# Designing a nanobody against an Xre-like antitoxin

A surface that mixes nonpolar and charged groups poses a chemical problem: a binder must cover the former without stripping the latter of water and offering nothing in return. The mostly helical site on this Bacillota protein, an antitoxin with an Xre-like helix-turn-helix domain, is such a surface. All structures and changes in binding described here come from computation, not experiment.

Target sequence: MYPNLLGQKAFKHLTNQDMAKIIGVSRSTYEQKIKSGRFTPKECTMFCVFFRKPFEYLFFTEKDIS

Starting nanobody: EVQLVESGGGLVQPGGSLTLSCAASGSTSNIIMMAWYRQAPGKKRELVAGILVGGFITYMDSVKGRFTISRDNAKNSVYLQMNSLRAEDTAVYYCAASEPDTPYGFTEYWGQGTLVTVSS

Structure prediction before any mutation:
Amino acid sequence: MYPNLLGQKAFKHLTNQDMAKIIGVSRSTYEQKIKSGRFTPKECTMFCVFFRKPFEYLFFTEKDIS
Amino acid sequence: EVQLVESGGGLVQPGGSLTLSCAASGSTSNIIMMAWYRQAPGKKRELVAGILVGGFITYMDSVKGRFTISRDNAKNSVYLQMNSLRAEDTAVYYCAASEPDTPYGFTEYWGQGTLVTVSS
């Protein structure tokens, strides 16, 4: 769903559990949120701080390309 | 407002060790990440190690196994234990702290830096 976020996850060799720990949720909650796209603003900020990337980059969707 | 004070830099021989300290003061309750960066002459500033408010820790690849970041929440301080130092570790080391400032943005605060020189 979010190719740049998932790209950063892969580049840094992080597991789903690592991603969940970054935003302070369970692994199953992270897996639901990455499918639904329903991250809270605080969770989005945690990824932006950790990956050192702006929100618009990390949460870009392929719909924005067409 | 957050103020950061680094200490612990100096001259050390290759293979030696140093411990850097960074004390945070002011309005520290909203800090969500503290980190160490370094900048060598003529190079870009690079992340060395970071620790998130939840305890998740990251390191740059070249320092893994040699450097350890830690945090003392009671003192609002972070530390960088640097072992097996090499000449390429010579740089000014900066402490940084990040806090949210908008729904998806953050503000960073920086210390003045502490010089680490690794030379025989």

Numbering runs sequentially along each chain, not by an antibody scheme. Initially, the binder's first recognition loop, CDR1, covers target Met46 and Val49, while CDR2 lies against target Ile22 and Phe50. CDR3 extends across target Pro41, Thr45, Cys48 and Arg52.

## 1. L52S+S98T+F106Y

L52S+S98T+F106Y is predicted to impair binding severely. In the starting design, CDR2 Leu52 touches target Ile22, Met46 and Phe50, while CDR3 Ser98 and Phe106 meet target Val49. The mutant cannot be placed reliably. Losing leucine's nonpolar bulk is a plausible cause, though no mutation is isolated.

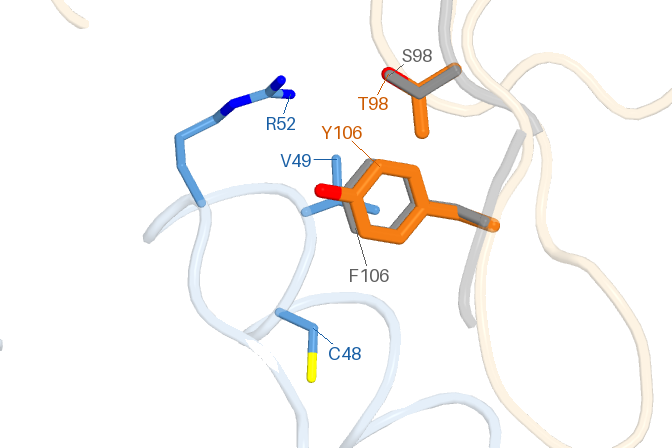
F106Y and S98T on the earlier pose, with old side chains gray, new ones orange, and target Cys48, Val49 and Arg52 blue. These views use one predicted model apiece and draw its polar contacts as dashes; the text goes by what most predictions agree on, which may be fewer bonds.

## 2. T58E

T58E underperforms the starting design in silico. CDR2 Thr58 rests against target Phe50, whereas the glutamate mutant has no dependable pose. A carboxylate may be costly to shield from water beside this ring.

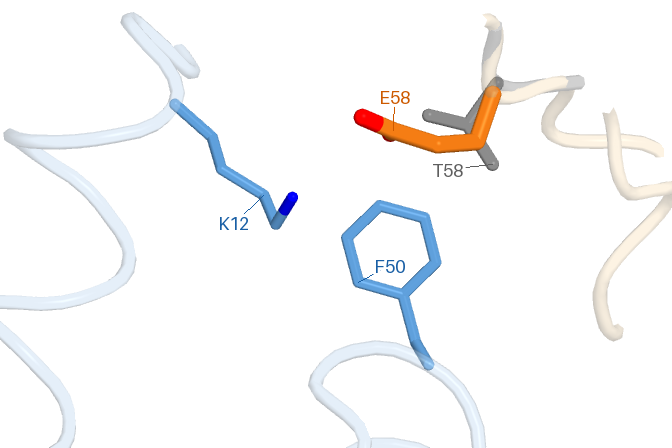
T58E overlaid on the earlier pose, near target Lys12 and Phe50.

## 3. G54T+F106Y+E108T

G54T+F106Y+E108T is predicted to be highly beneficial and becomes the running best. CDR2 Gly54 has no steady partner, but Thr54 hydrogen-bonds to the backbone of target Lys21 and Ile22 and fits against Ile22 and Gly24. In CDR3, Tyr106 still covers target Cys48 and Val49. Target Arg52 loses its contact with binder position 106, its salt bridge to Glu108 and its hydrogen bond to framework Tyr37. The new backbone bonds may outweigh these losses, although the credit cannot be divided.

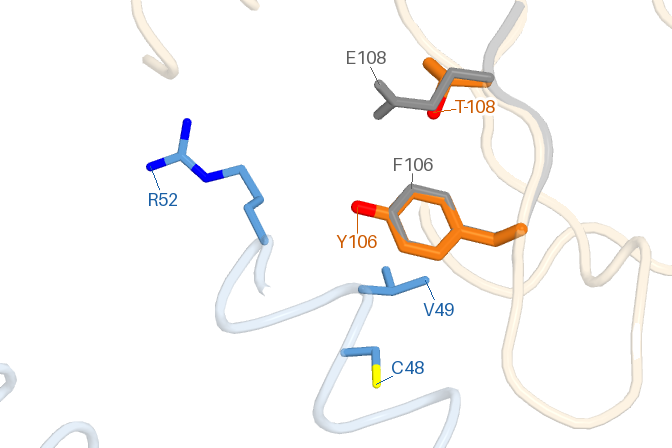
F106Y and E108T beside target Cys48, Val49 and Arg52.

## 4. T54I

By the score, T54I is far inferior to the running best. Isoleucine keeps threonine's branching but lacks a hydroxyl to offer the backbone of target Lys21 and Ile22, and no reliable complex emerges. This suggests that hydrogen bonding matters at this CDR2 position.

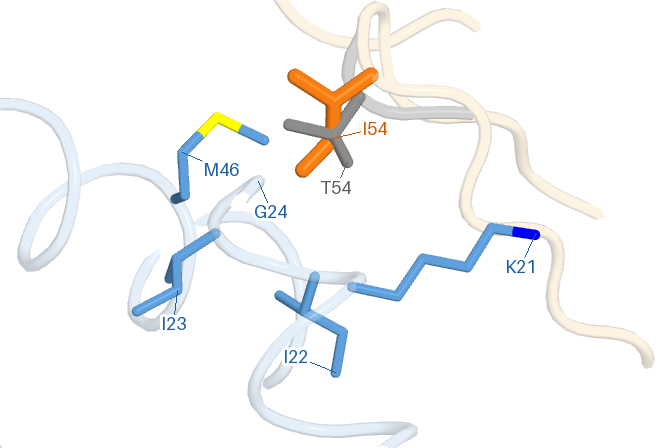
T54I overlaid on the earlier pose, near target Lys21, Ile22 and Gly24.

## 5. G55A+F56G+Y104I

G55A+F56G+Y104I is predicted to be very harmful. CDR2 Gly55 only grazes target Lys21, but its neighbour Phe56 covers target Asp18, Lys21, Ile22 and Phe50, and CDR3 Tyr104 meets target Pro41, Cys44 and Phe55. Removing both rings probably takes away much of the packing, and the mutant's position is uncertain.

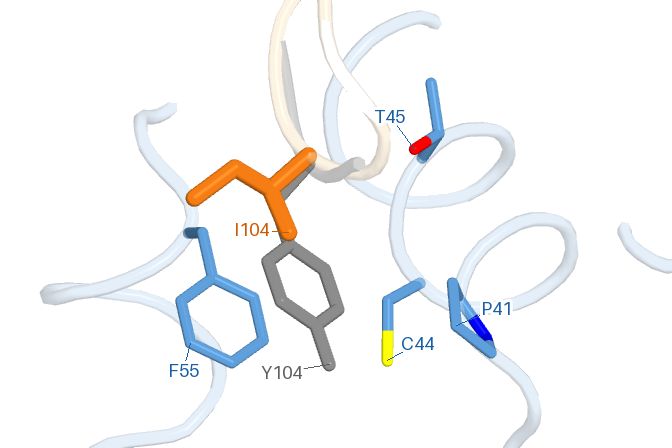
Y104I overlaid on the earlier pose, near target Pro41, Cys44 and Phe55.

## 6. T58R

T58R underperforms badly in silico. Like threonine, the CDR2 arginine touches target Phe50, and it even adds a hydrogen bond to that residue's backbone. However, it brings positive charge close to target Lys12 and Arg52. Since glutamate also fares poorly, this position appears to prefer an uncharged side chain.

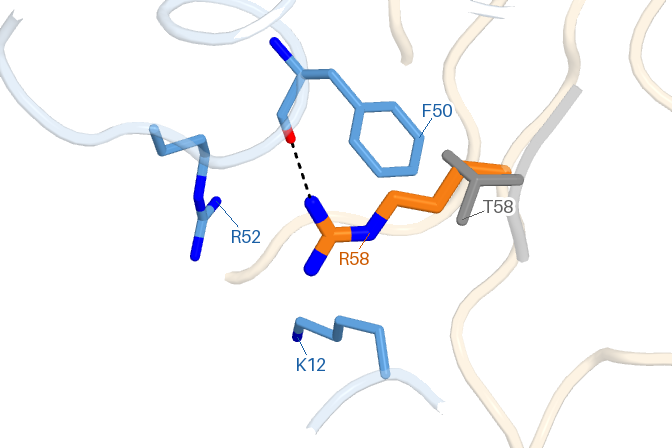
T58R beside target Lys12, Phe50 and Arg52.

## 7. L52P+G55P+F56K

A strongly deleterious effect is predicted for L52P+G55P+F56K. CDR2 gives up Leu52 and Phe56, which both cover target Ile22 and Phe50, and no convincing pose remains. The prolines may distort the loop, and lysine is an unlikely substitute for a flat ring.

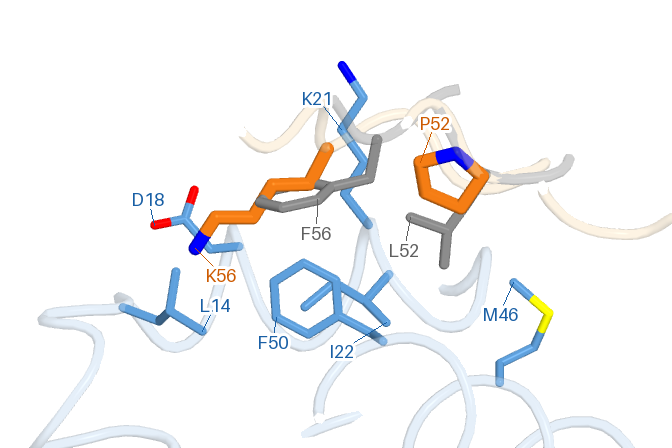
F56K and L52P overlaid on the earlier pose, near target Lys21, Ile22, Met46 and Phe50.

## 8. T54L+P103W+G105R

T54L+P103W+G105R is predicted to impair binding greatly. Leucine cannot reproduce the side-chain hydrogen bonding of binder Thr54. In CDR3, bulky residues replace Pro103, which has a backbone hydrogen bond with target Thr45, and Gly105, which brushes the same residue. Without a reliable pose, their separate effects remain unclear.

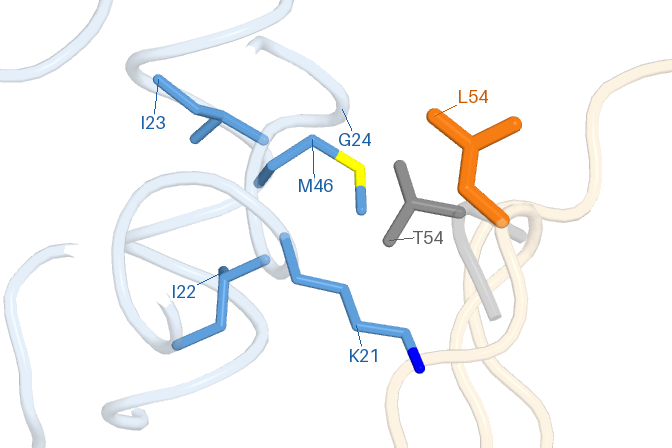
T54L overlaid on the earlier pose, near target Lys21, Ile22 and Gly24.

## 9. L52W+T54Y

L52W+T54Y is markedly inferior by the score. In CDR2, Trp52 keeps target Phe50 but loses Ile22 and Met46. Binder Tyr54 lies against target Ile23, Gly24 and Met46 without threonine's hydrogen bonds, and binder Thr58 leaves target Phe50. Although CDR3 gains contacts with target Thr45 and Val49, the larger rings seem to spoil the fit of CDR2.

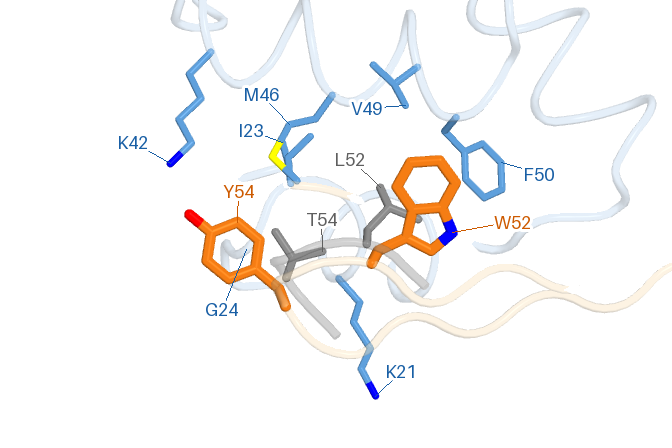
T54Y and L52W beside target Ile23, Gly24, Met46 and Phe50.

## 10. T54L+Y104A+Y106V

T54L+Y104A+Y106V underperforms by a wide margin in silico. It removes the hydroxyl of binder Thr54 along with the CDR3 rings that cover target Pro41, Cys44, Phe55, Cys48 and Val49. Any of these losses could explain the result, and the complex cannot be modelled with confidence.

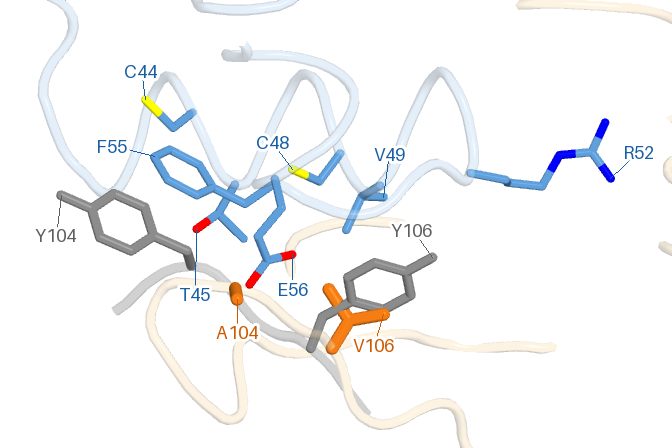
Y104A and Y106V overlaid on the earlier pose, near target Cys44, Cys48, Val49 and Phe55.

## 11. F56P

F56P alone is predicted to be severely harmful. The CDR2 ring that spans target Asp18, Lys21, Ile22 and Phe50 disappears, leaving the pose unresolved. Together with the glycine and lysine mutants, this points to a need for aromatic packing, though proline may also strain the backbone.

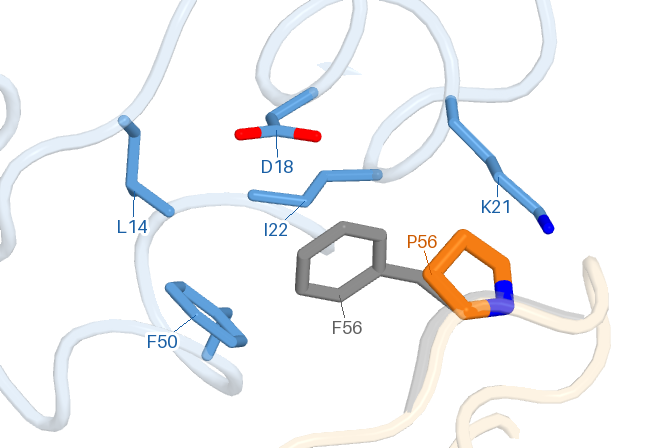
F56P overlaid on the earlier pose, near target Asp18, Lys21, Ile22 and Phe50.

## 12. G105E+Y106F

G105E+Y106F is predicted to be neutral and is not kept. In CDR3, Glu105 skims target Thr45 much as glycine does. Binder Phe106 retains target Cys48 and Val49 and adds Arg52, which also gains a hydrogen bond with binder Thr108. The tyrosine hydroxyl thus seems dispensable, and the extra contacts bring no evident net benefit.

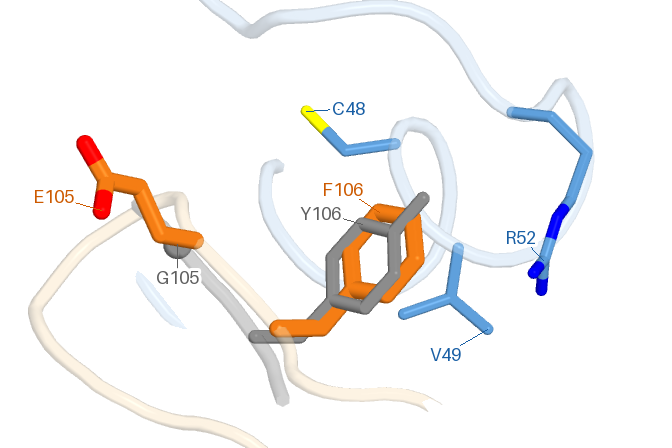
Y106F and G105E with target Cys48, Val49 and Arg52.

## 13. L52M

L52M is predicted to improve binding and becomes the running best. The CDR2 methionine keeps target Met46 and Phe50 but releases Ile22, while binder Val53 leaves target Met46. Binder Ile32, Met33 and Ser98 gain contacts with target Thr45, Phe50 and Val49, respectively. A flexible, unbranched side chain may let the neighbouring loops settle more closely.

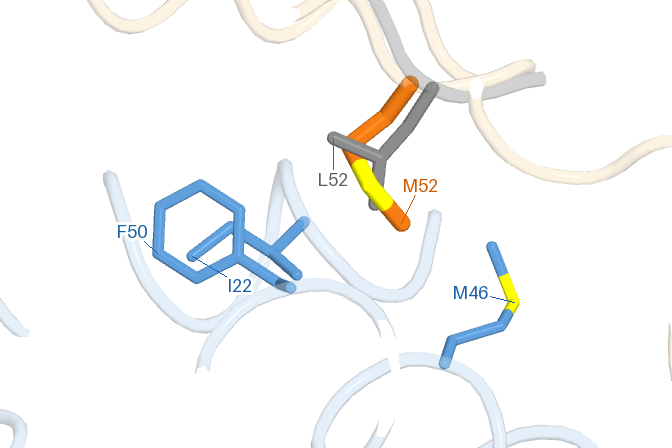
L52M beside target Ile22, Met46 and Phe50.

## 14. I32L+M52L+I57K

I32L+M52L+I57K is predicted to be harmless but no help, so the running best stands. CDR1 Leu32 loses target Val49, CDR2 Leu52 recovers target Ile22, and binder position 57 still has no steady partner. Gains elsewhere, including a backbone hydrogen bond between binder Pro103 and target Thr45, may offset lost packing such as that of binder Met33 against target Phe50.

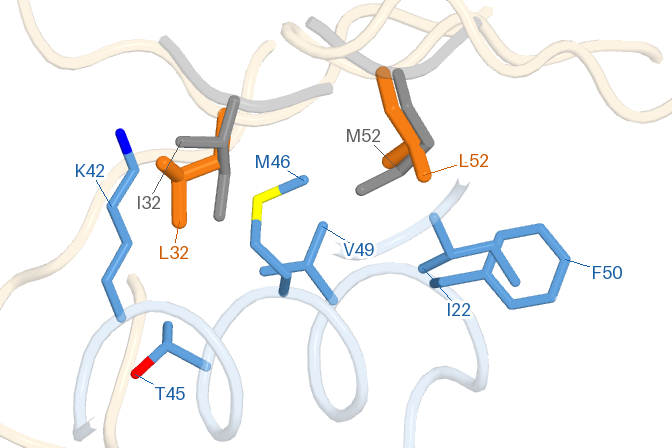
I32L and M52L beside target Ile22, Thr45, Met46, Val49 and Phe50.

## 15. I32L+M33E

I32L+M33E outperforms the running best in silico and replaces it. In CDR1, Leu32 keeps target Thr45 and Met46 but not Val49. Binder Glu33 still touches target Val49 and trades contact with Phe50 for a salt bridge to Arg52. That charge pair is the likelier source of the gain, since I32L also occurs in a neutral mutant, but neither mutation is tested alone.

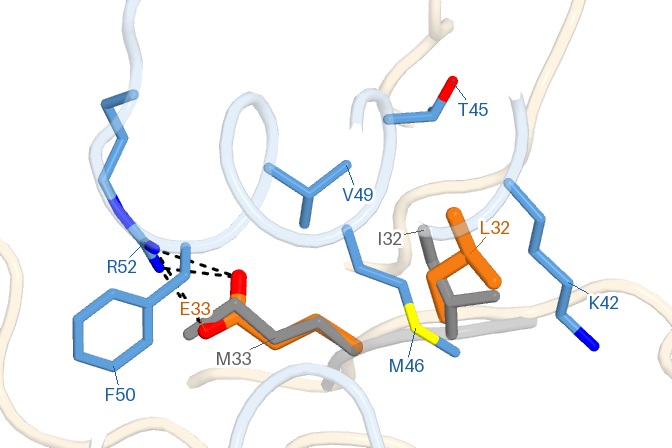
I32L and M33E beside target Thr45, Met46, Val49 and Arg52.

## 16. L32T+Y106W

L32T+Y106W is predicted to be strongly deleterious. CDR1 Thr32 exchanges target Thr45 for Val49, and CDR3 Trp106 leaves target Cys48 and Val49 for Arg52 and Lys53. The pose shifts, separating binder Glu33 and Ser98 from target Val49. Tryptophan may be too large for a space that accepts phenylalanine or tyrosine, though L32T could contribute.

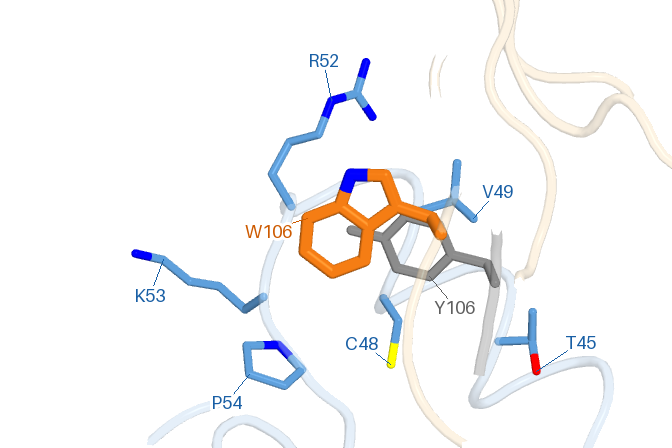
Y106W with target Cys48, Val49, Arg52 and Lys53.

## 17. P100L

P100L is roughly level with the running best by the score and is not adopted. CDR3 Pro100 hardly reaches target Thr45, whereas Leu100 rests against it, as does binder Tyr106 in this mutant. The contacts do not explain why the added packing brings no gain.

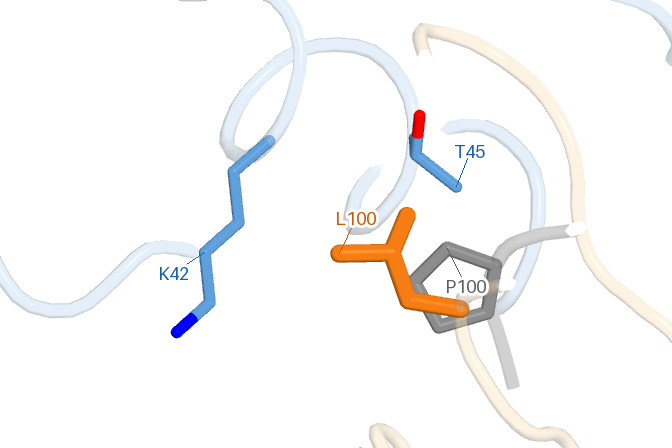
P100L beside target Lys42 and Thr45.

## The final design and what the target wants

The overall best design carries I32L+M33E+L52M+G54T+F106Y+E108T. It is predicted to bind far better than the starting nanobody, through a confidently modelled interface.

Final sequence: EVQLVESGGGLVQPGGSLTLSCAASGSTSNILEMAWYRQAPGKKRELVAGIMVTGFITYMDSVKGRFTISRDNAKNSVYLQMNSLRAEDTAVYYCAASEPDTPYGYTTYWGQGTLVTVSS

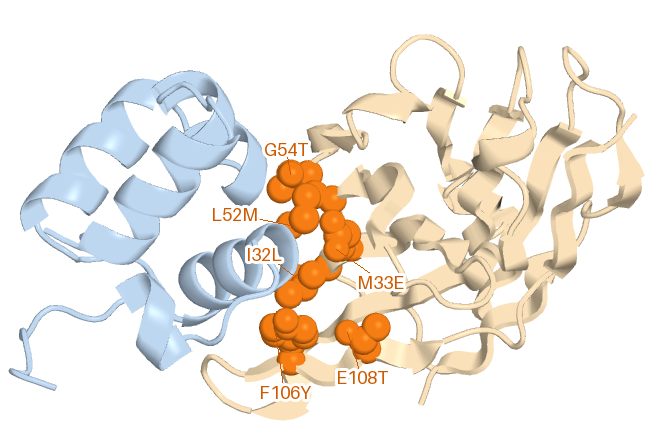
The final complex, with the target pale blue, the binder pale orange and the mutated side chains as orange spheres.

The predictions favor nonpolar packing supported by well-placed polar groups. In CDR2, this means a flexible Met52 against target Met46 and Phe50, an aromatic Phe56 over target Ile22 and Phe50, and a small, hydrogen-bonding Thr54 at the backbone of target Lys21 and Ile22. In CDR3, they favor keeping Tyr104 against target Pro41, Cys44 and Phe55, with tyrosine or phenylalanine at binder position 106 over target Cys48 and Val49. In CDR1, they favor an aliphatic residue at 32 together with Glu33, which pairs with target Arg52.

The predictions disfavor charge at binder position 58, a purely nonpolar side chain at 54 and loss of the ring at 56. Less certainly, because the evidence comes from combined mutations, they also argue against tryptophan at 52 or 106 and serine or proline at 52.